# Swapping side chains on a minibinder against a TriTu family immunity protein

The target is a TriTu family immunity protein from Parasphingorhabdus sp.

Target sequence: MKNDVETFVSWLKQFELALPDDVASKITVGPASSNRSAYIDLEAVDGRMGRLILHEFGGATAEIFDCNGEQLDLSLAVKKMGGWERVSSEKFDEAFEPFTNLFLTSESTI

Starting binder: MDPEDEARELYRIIRRYMRDSGVPREARKALMRLALDFLHDWENYRIVRRSEDELRAMIARYASKLRRIIRRFRSQ

Backbone model:
């Protein structure tokens, strides 16, 4: 069963509108292929970077790097939600809260 | 060497440079973007089950990109 990448793109556009002014973003939609995907890149002024991806097959993945280049760990939060292999479009807000919350709250304390 | 092990080693090397306090801010940003792109392409390789030759080609491309980033900041 494939994930609804088109609805995910719409969800990303709404999320992008809610981002604070100090976070730049870019949404990329992959070409039509055997496994279409879409993702958002985030770059905060303080140097944090993040990417959230949904694939039609294989589910979602995410990465967050803090301003010092350290990879932040999402694995426990994602596991508690039953993983990201299949994410119902009705539950994107709930499913991806670990990524959005961690990125937005991990700002530098310099 | 198994190409999956090669990919894992390249990622470890990229991460080591990203975390190095001596790396300038612009170089760190380039390394972080390279890491994100590498993980994405590697994940896609596994999902669509591309050949080992394609994985080796991907590794070579990213190793070349890494070397260019490193040369650039060390020449400053």
């Amino acid at each position: 069963m494939k994930n609804d990448v088109e609805t995910f793109v719409s969800w990303l556009k709404q999320f992008e509108l809610a981002l604070p002014d100090d976070v730049a973003s870019k949404i990329t939609v992959g070409p039509a292929s055997s496994n279409r995907s879409a993702y958002i890149d985030l770059e905060a002024v303080d140097g944090r970077m993040g990417r959230l991806i949904l694939h039609e097959f294989g589910g979602a993945t995410a990465e967050i790097f803090d301003c010092n280049g350290e990879q932040l760990d999402l694995s426990l939060a994602v596991k508690k939600m039953g993983g990201w292999e299949r994410v119902s479009s009705e539950k994107f807000d709930e499913a991806f809260e670990p990524f959005t919350n961690l990125f937005l709250t991990s700002e530098s304390t310099i | 060497m198994d190409p999956e092990d090669e990919a894992r080693e390249l990622y470890r090397i990229i991460r080591r440079y990203m975390r190095d306090s001596g790396v300038p801010r612009e170089a760190r940003k380039a390394l972080m973007r390279l890491a994100l792109d590498f993980l994405h392409d590697w994940e896609n390789y596994r999902i669509v089950r591309r050949s080992e030759d394609e994985l080796r080609a991907m590794i070579a491309r990213y190793a070349s990109k890494l070397r260019r980033i490193i040369r650039r900041f060390r020449s400053q």

None of these binders was made or tested, so every structure and outcome is a computed prediction.

## 1. Positions 29, 32 and 44

The first variant changed the binder's second helix: lysine 29 to arginine, methionine 32 to isoleucine and asparagine 44 to lysine. Lys29 had paired with target Glu43 and lain against target Met49, Met32 had covered target Met49 and Phe65, and Asn44 had only grazed the surface.

It scored above the starting design and became the reference. Arg29 kept the salt bridge and added packing on target Glu43, while Ile32 retained both hydrophobic partners. A snugger fit may explain the gain, though no swap was isolated.

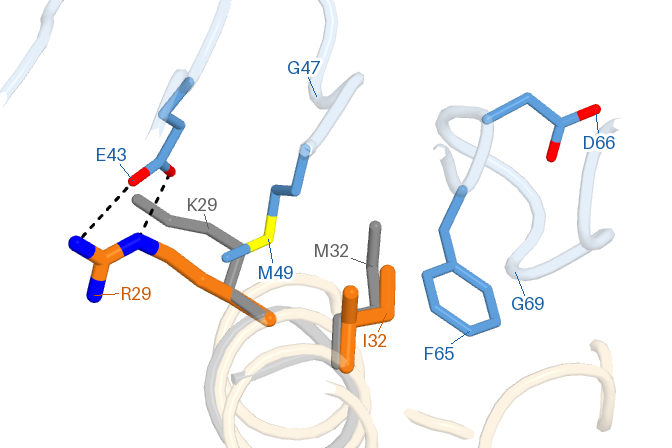
Methionine 32 to isoleucine and lysine 29 to arginine near target Glu43, Met49 and Phe65, with old side chains gray, new ones orange and target residues blue. The close-ups each come from a single predicted structure, whose polar contacts are dashed; a bond that most other predictions lack is treated as absent in the text.

## 2. Positions 11, 18 and 36

Next came tyrosine 11 to methionine and methionine 18 to tyrosine in the first helix, with leucine 36 to aspartate in the second. Tyr11 had hydrogen-bonded to target Gln71, Met18 had rested on target Phe65 and Gly69, and Leu36 on target Arg51, Glu63 and Phe65.

The predicted loss was large, and no reliable binding arrangement emerged. Burying a carboxylate beside target Phe65 and Glu63 is one plausible cause.

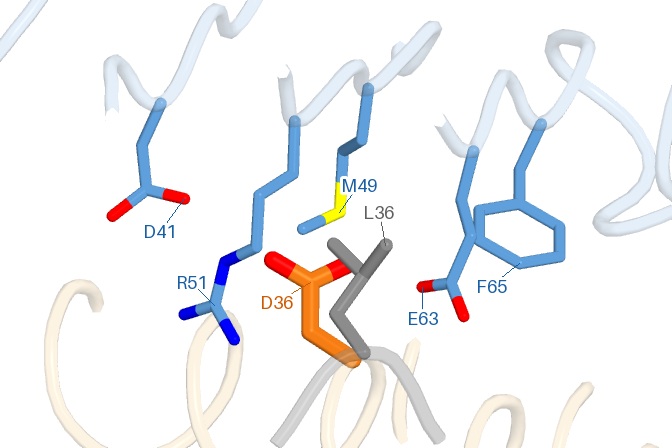
Leucine 36 to aspartate, with target Arg51, Glu63 and Phe65.

## 3. Positions 19, 33 and 36

This variant took arginine 19 to glutamate, arginine 33 to tyrosine and leucine 36 to tyrosine. The arginines had formed salt bridges with target Glu70 and Asp41 respectively, and Leu36 had sat against the target's sheet.

It scored far below the reference. Tyr36 gained hydrogen bonds to the target backbone, but both salt bridges vanished. Removing two positive charges and adding a negative one probably suited this acidic surface poorly.

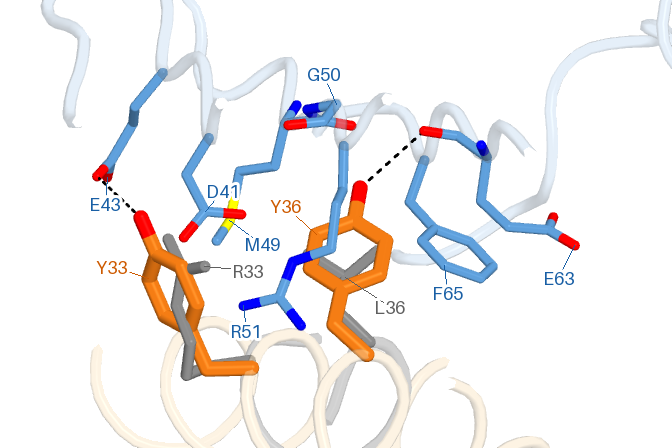
Leucine 36 to tyrosine and arginine 33 to tyrosine, near target Asp41, Met49 and Glu63.

## 4. Positions 15, 18 and 72

The swaps were arginine 15 to lysine, methionine 18 to isoleucine and arginine 72 to alanine. Arg15 had hydrogen-bonded to target Gln71, Met18 had touched target Phe65 and Gly69, and Arg72, in the third helix, had no lasting contact.

The variant scored about level with the reference, which stayed. Lys15 and Ile18 kept the same partners, apparently making adequate substitutes.

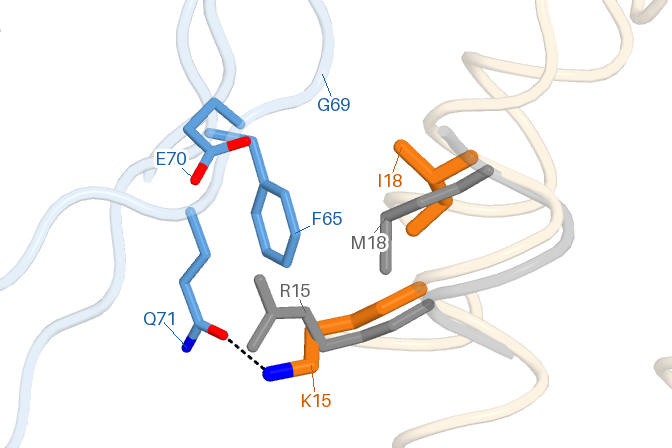
Methionine 18 to isoleucine and arginine 15 to lysine, beside target Phe65, Gly69 and Gln71.

## 5. Positions 36 and 39

Leucine 36 to phenylalanine was paired with leucine 39 to valine. Both leucines had packed against target Glu63, and Leu36 also against target Arg51 and Phe65.

There was no clear predicted gain or loss, and neither swap was kept. Phe36 spread onto target Met49 and Gly50, while the shorter Val39 nearly lost contact. The effects may have cancelled.

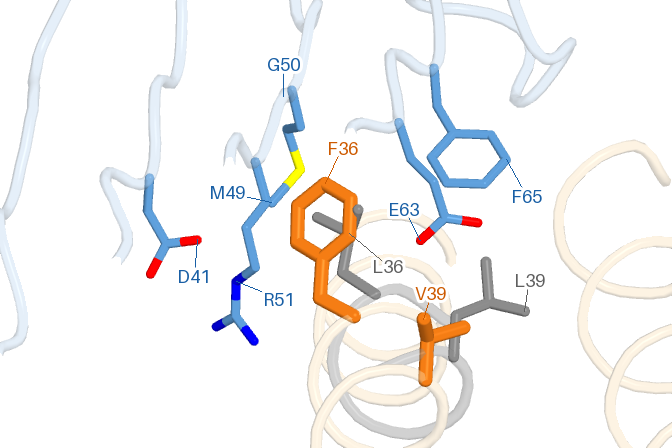
Leucine 36 to phenylalanine and leucine 39 to valine, facing target Met49, Arg51, Glu63 and Phe65.

## 6. Positions 11 and 28

Here the swaps were tyrosine 11 to leucine and arginine 28 to tyrosine. Tyr11 had hydrogen-bonded to target Gln71, and Arg28, in the second helix, had leaned on target Asn68.

A large predicted loss followed. Tyr28 bonded to the backbone of target Cys67 and Gly69, but Leu11 could not replace the bond to Gln71. Losing that bond or the arginine's charge could be responsible.

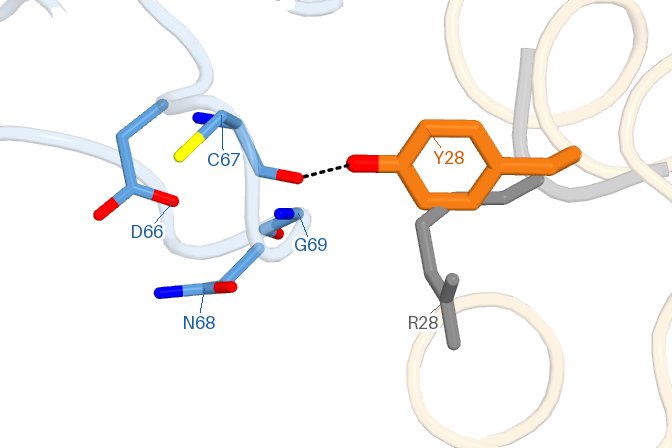
Arginine 28 to tyrosine, at target Cys67, Asn68 and Gly69.

## 7. Positions 18 and 19

Methionine 18 to tryptophan came with arginine 19 to lysine. Met18 had contacted target Phe65 and Gly69, and Arg19 had paired with target Glu70.

The pair scored below the reference. Trp18 stayed on target Phe65 and bonded to the Gly69 backbone, but Lys19 hardly reached Glu70. The shorter side chain, or crowding by the tryptophan, may have cost the salt bridge.

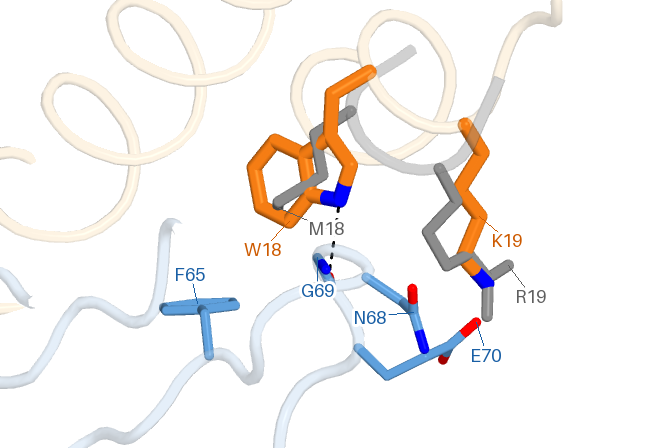
Methionine 18 to tryptophan and arginine 19 to lysine, near target Phe65, Gly69 and Glu70.

## 8. Positions 25, 28 and 43

The second helix received arginine 25 to asparagine, arginine 28 to phenylalanine and glutamate 43 to arginine. Arg25 had bonded to the backbone of target Val45, Arg28 had touched target Asn68, and the binder's Glu43 had rested on target Thr61.

This variant fell far below the reference. Phe28 and Arg43 still packed on the target, but Asn25 lost its hold. Stripping two long, positive side chains from near the target's loops was a possible cause.

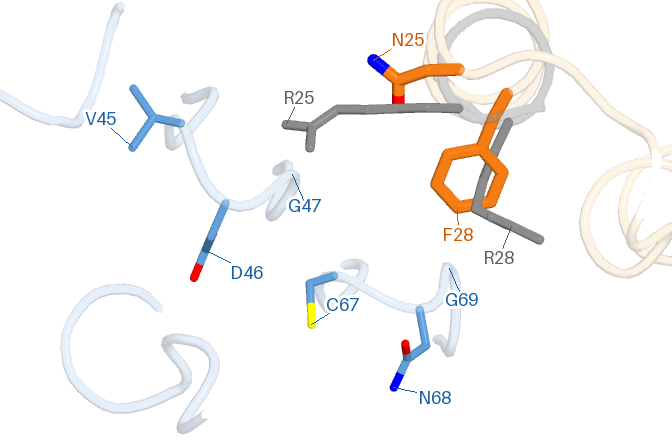
Arginine 28 to phenylalanine and arginine 25 to asparagine, with target Val45, Asn68 and Gly69.

## 9. Positions 36, 39 and 40

Leucine 36 to phenylalanine and leucine 39 to valine returned, joined by histidine 40 to tyrosine. The leucines had flanked target Glu63, while His40 had packed on target Tyr39 and Ile53 and hydrogen-bonded to target Arg51.

The result was a predicted gain, and all three swaps entered the reference. Tyr40 gave up the hydrogen bond but covered target Ser37, Tyr39, Ile53 and His55. Since the other two swaps alone had been neutral in variant 5, Tyr40 made the difference in this background, probably through broader packing.

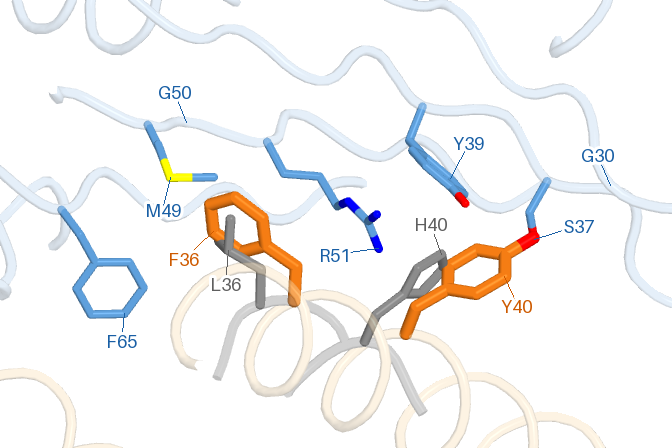
Leucine 36 to phenylalanine and histidine 40 to tyrosine, against target Ser37, Tyr39, Met49 and Phe65.

## 10. Positions 28 and 43

Arginine 28 to phenylalanine was combined with glutamate 43 to histidine. Arg28 had contacted target Asn68, and the binder's Glu43 now hydrogen-bonded to target His55 and Thr61.

The variant scored far below the new reference. Phe28 covered more of the target loop, and His43 bonded to the backbone of target Gly58. These contacts apparently could not replace the arginine's charge or the glutamate's hydrogen bonds.

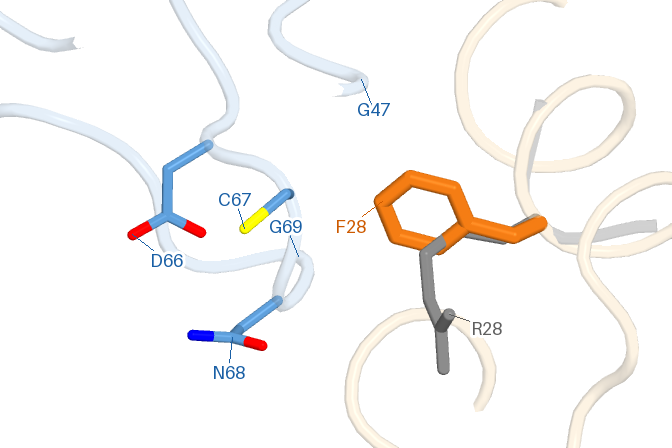
Arginine 28 to phenylalanine, beside target Cys67, Asn68 and Gly69.

## 11. Positions 25, 28 and 29

This variant made the swaps arginine 25 to lysine, arginine 28 to glutamate and arginine 29 to glycine. In order, these had engaged the target's Val45 backbone, its Asn68, and its Glu43 and Met49.

The predicted loss was again large. Glu28 bonded to the backbone of target Gly69, but the Val45 bond and Arg29's salt bridge disappeared. The added negative charge probably hurt, and glycine may also have loosened the helix.

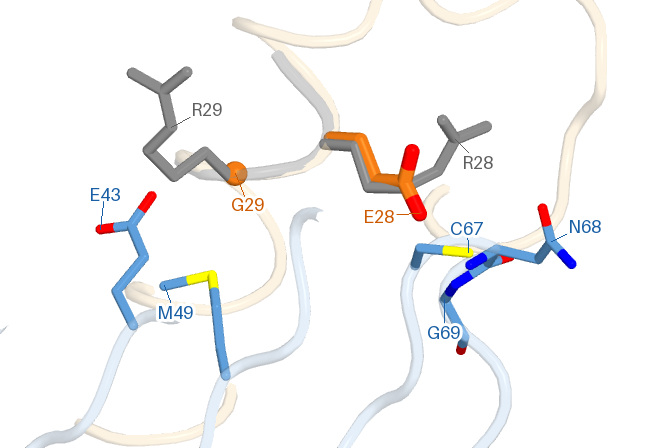
Arginine 28 to glutamate and arginine 29 to glycine, near target Glu43, Met49 and Gly69.

## 12. Positions 43 and 44

Glutamate 43 to aspartate accompanied lysine 44 to glutamine. The binder's Glu43 had bonded to target His55 and Thr61, whereas Lys44 had only brushed the surface.

The variant scored much like the reference and was not adopted. The shorter Asp43 lost its bonds, while Gln44 formed new ones to target Asn35, Ser37 and His55, perhaps an even trade.

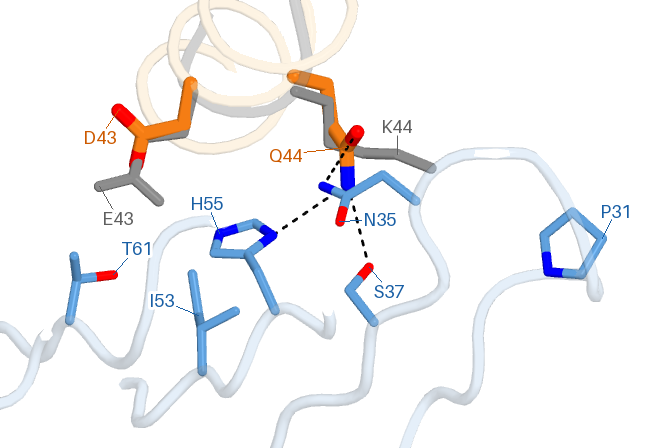
Lysine 44 to glutamine and glutamate 43 to aspartate, with target Asn35, Ser37, His55 and Thr61.

## 13. Positions 33, 36 and 44

The swaps were arginine 33 to asparagine, phenylalanine 36 to valine and lysine 44 to arginine. Arg33 had paired with target Glu43, Phe36 had spanned target Met49, Gly50, Arg51, Glu63 and Phe65, and Lys44 had made little contact.

Together they brought a large predicted loss. Asn33 formed no salt bridge, and Val36 reached only target Arg51 and Phe65. Arg44's new bonds to target Asn35 and Ser37 seemingly could not offset the weakened center.

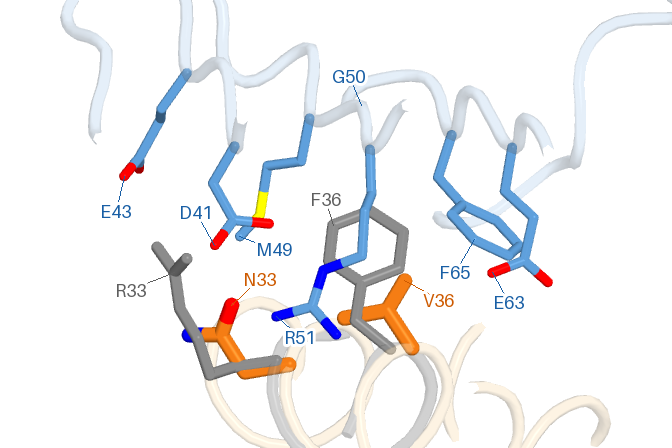
Phenylalanine 36 to valine and arginine 33 to asparagine, facing target Glu43, Met49, Arg51 and Phe65.

## 14. Positions 32, 44 and 48

Isoleucine 32 to tryptophan came with lysine 44 to histidine and valine 48 to leucine. Ile32 had bridged target Met49 and Phe65, and the other two had skimmed the interface's edge.

This one scored below the reference. His44 bonded to target Ser37 and Leu48 met target Ser34, but Trp32 left Phe65 for the target's Glu43. The ring may have been too bulky for the site.

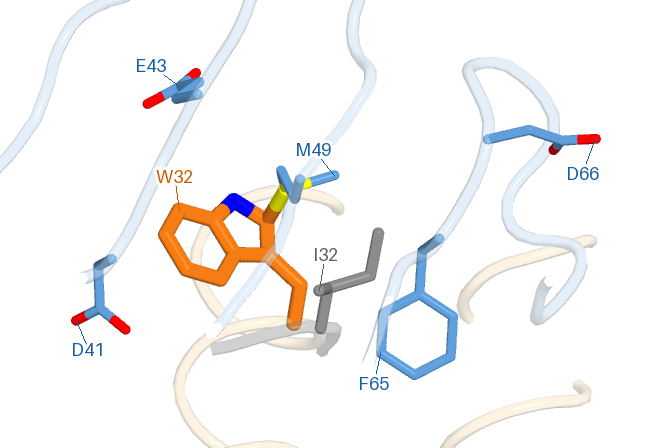
Isoleucine 32 to tryptophan, near target Glu43, Met49 and Phe65.

## 15. Positions 36, 40 and 44

Next were phenylalanine 36 to tyrosine, tyrosine 40 to glycine and lysine 44 to glutamine. Both rings had packed broadly on the target's sheet, while Lys44 had barely reached it.

The variant landed far below the reference. Tyr36 and Gln44 added hydrogen bonds, but Gly40 held nothing. Losing that ring likely mattered, although Tyr36 had also featured in variant 3's large loss.

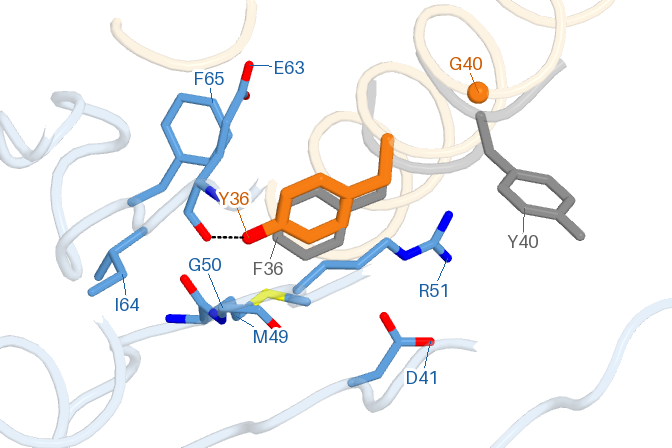
Phenylalanine 36 to tyrosine and tyrosine 40 to glycine, with target Met49, Gly50, Arg51 and Glu63.

## 16. Positions 19, 28 and 29

The swaps were arginine 19 to histidine, arginine 28 to threonine and arginine 29 to histidine. These had contacted the target's Glu70, Asn68 and Glu43 respectively.

The outcome was a predicted loss. Both histidines hydrogen-bonded to the glutamates, while Thr28 scarcely met the loop. Mostly neutral histidine probably attracted these acids less than arginine had.

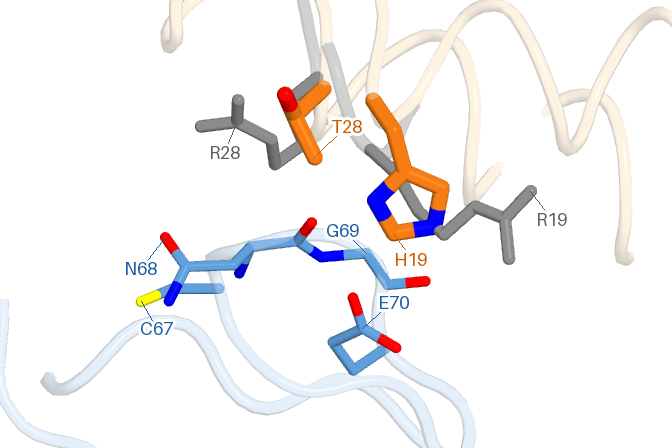
Arginine 19 to histidine and arginine 28 to threonine, beside target Asn68, Gly69 and Glu70.

## 17. Positions 18 and 45

Methionine 18 to alanine was paired with tyrosine 45 to alanine. Met18 had packed on target Phe65 and Gly69, and Tyr45, in the second helix, had no stable contact.

The variant scored above the reference and replaced it. Ala18 only grazed the target and Ala45 stayed clear, but the binder's Tyr11 regained its bond to target Gln71 and Val39 settled against target Glu63. The helices may have seated better, though the contacts do not clearly explain the gain.

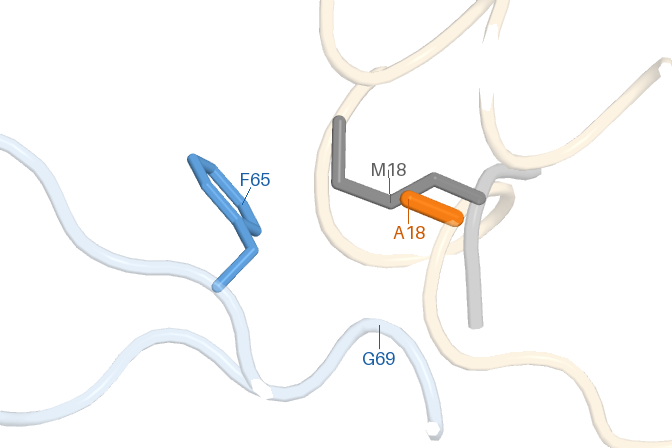
Methionine 18 to alanine, near target Phe65 and Gly69.

## What this target wants from a binder

Variant 17 was the best overall, carrying the swaps from variants 1, 9 and 17. It scored far above the start, with a confidently predicted interface.

Final binder: MDPEDEARELYRIIRRYARDSGVPREARRALIRLAFDFVYDWEKARIVRRSEDELRAMIARYASKLRRIIRRFRSQ

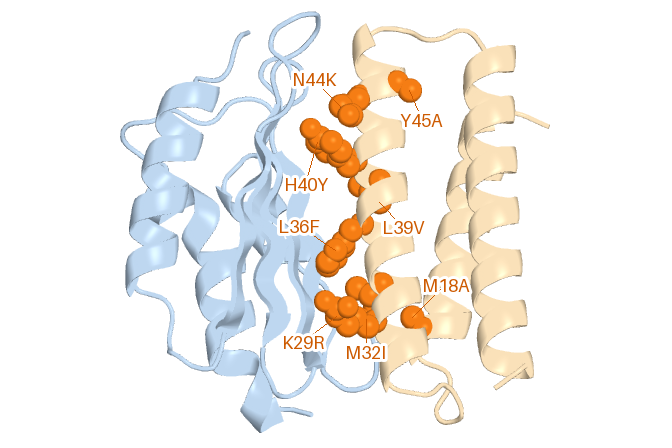
The final complex, with the target pale blue, the binder pale orange and side chains that differ from the start as orange spheres.

The predictions favor a second helix that lays hydrophobic side chains across the target's sheet: a medium aliphatic at 32 on Met49 and Phe65, leucine or phenylalanine at 36, and tyrosine at 40 over Tyr39 and Ile53.

Around that core they favor arginines at binder positions 19, 29 and 33 for the target's acids, and at 25 and 28 for its loops. Every variant that replaced Arg28 scored lower, though always alongside other swaps. The final model also used binder Tyr11 and Arg15 to hold target Gln71, binder Asp37 for target Arg51, and binder Glu43 for target His55 and Thr61. Alanine sufficed at 18 and 45.

The predictions argue against removing those arginines, placing large rings at 18 or 32, making 36 small or polar, or emptying 40. Extra hydrogen bonds did not rescue variants that gave up core packing or salt bridges.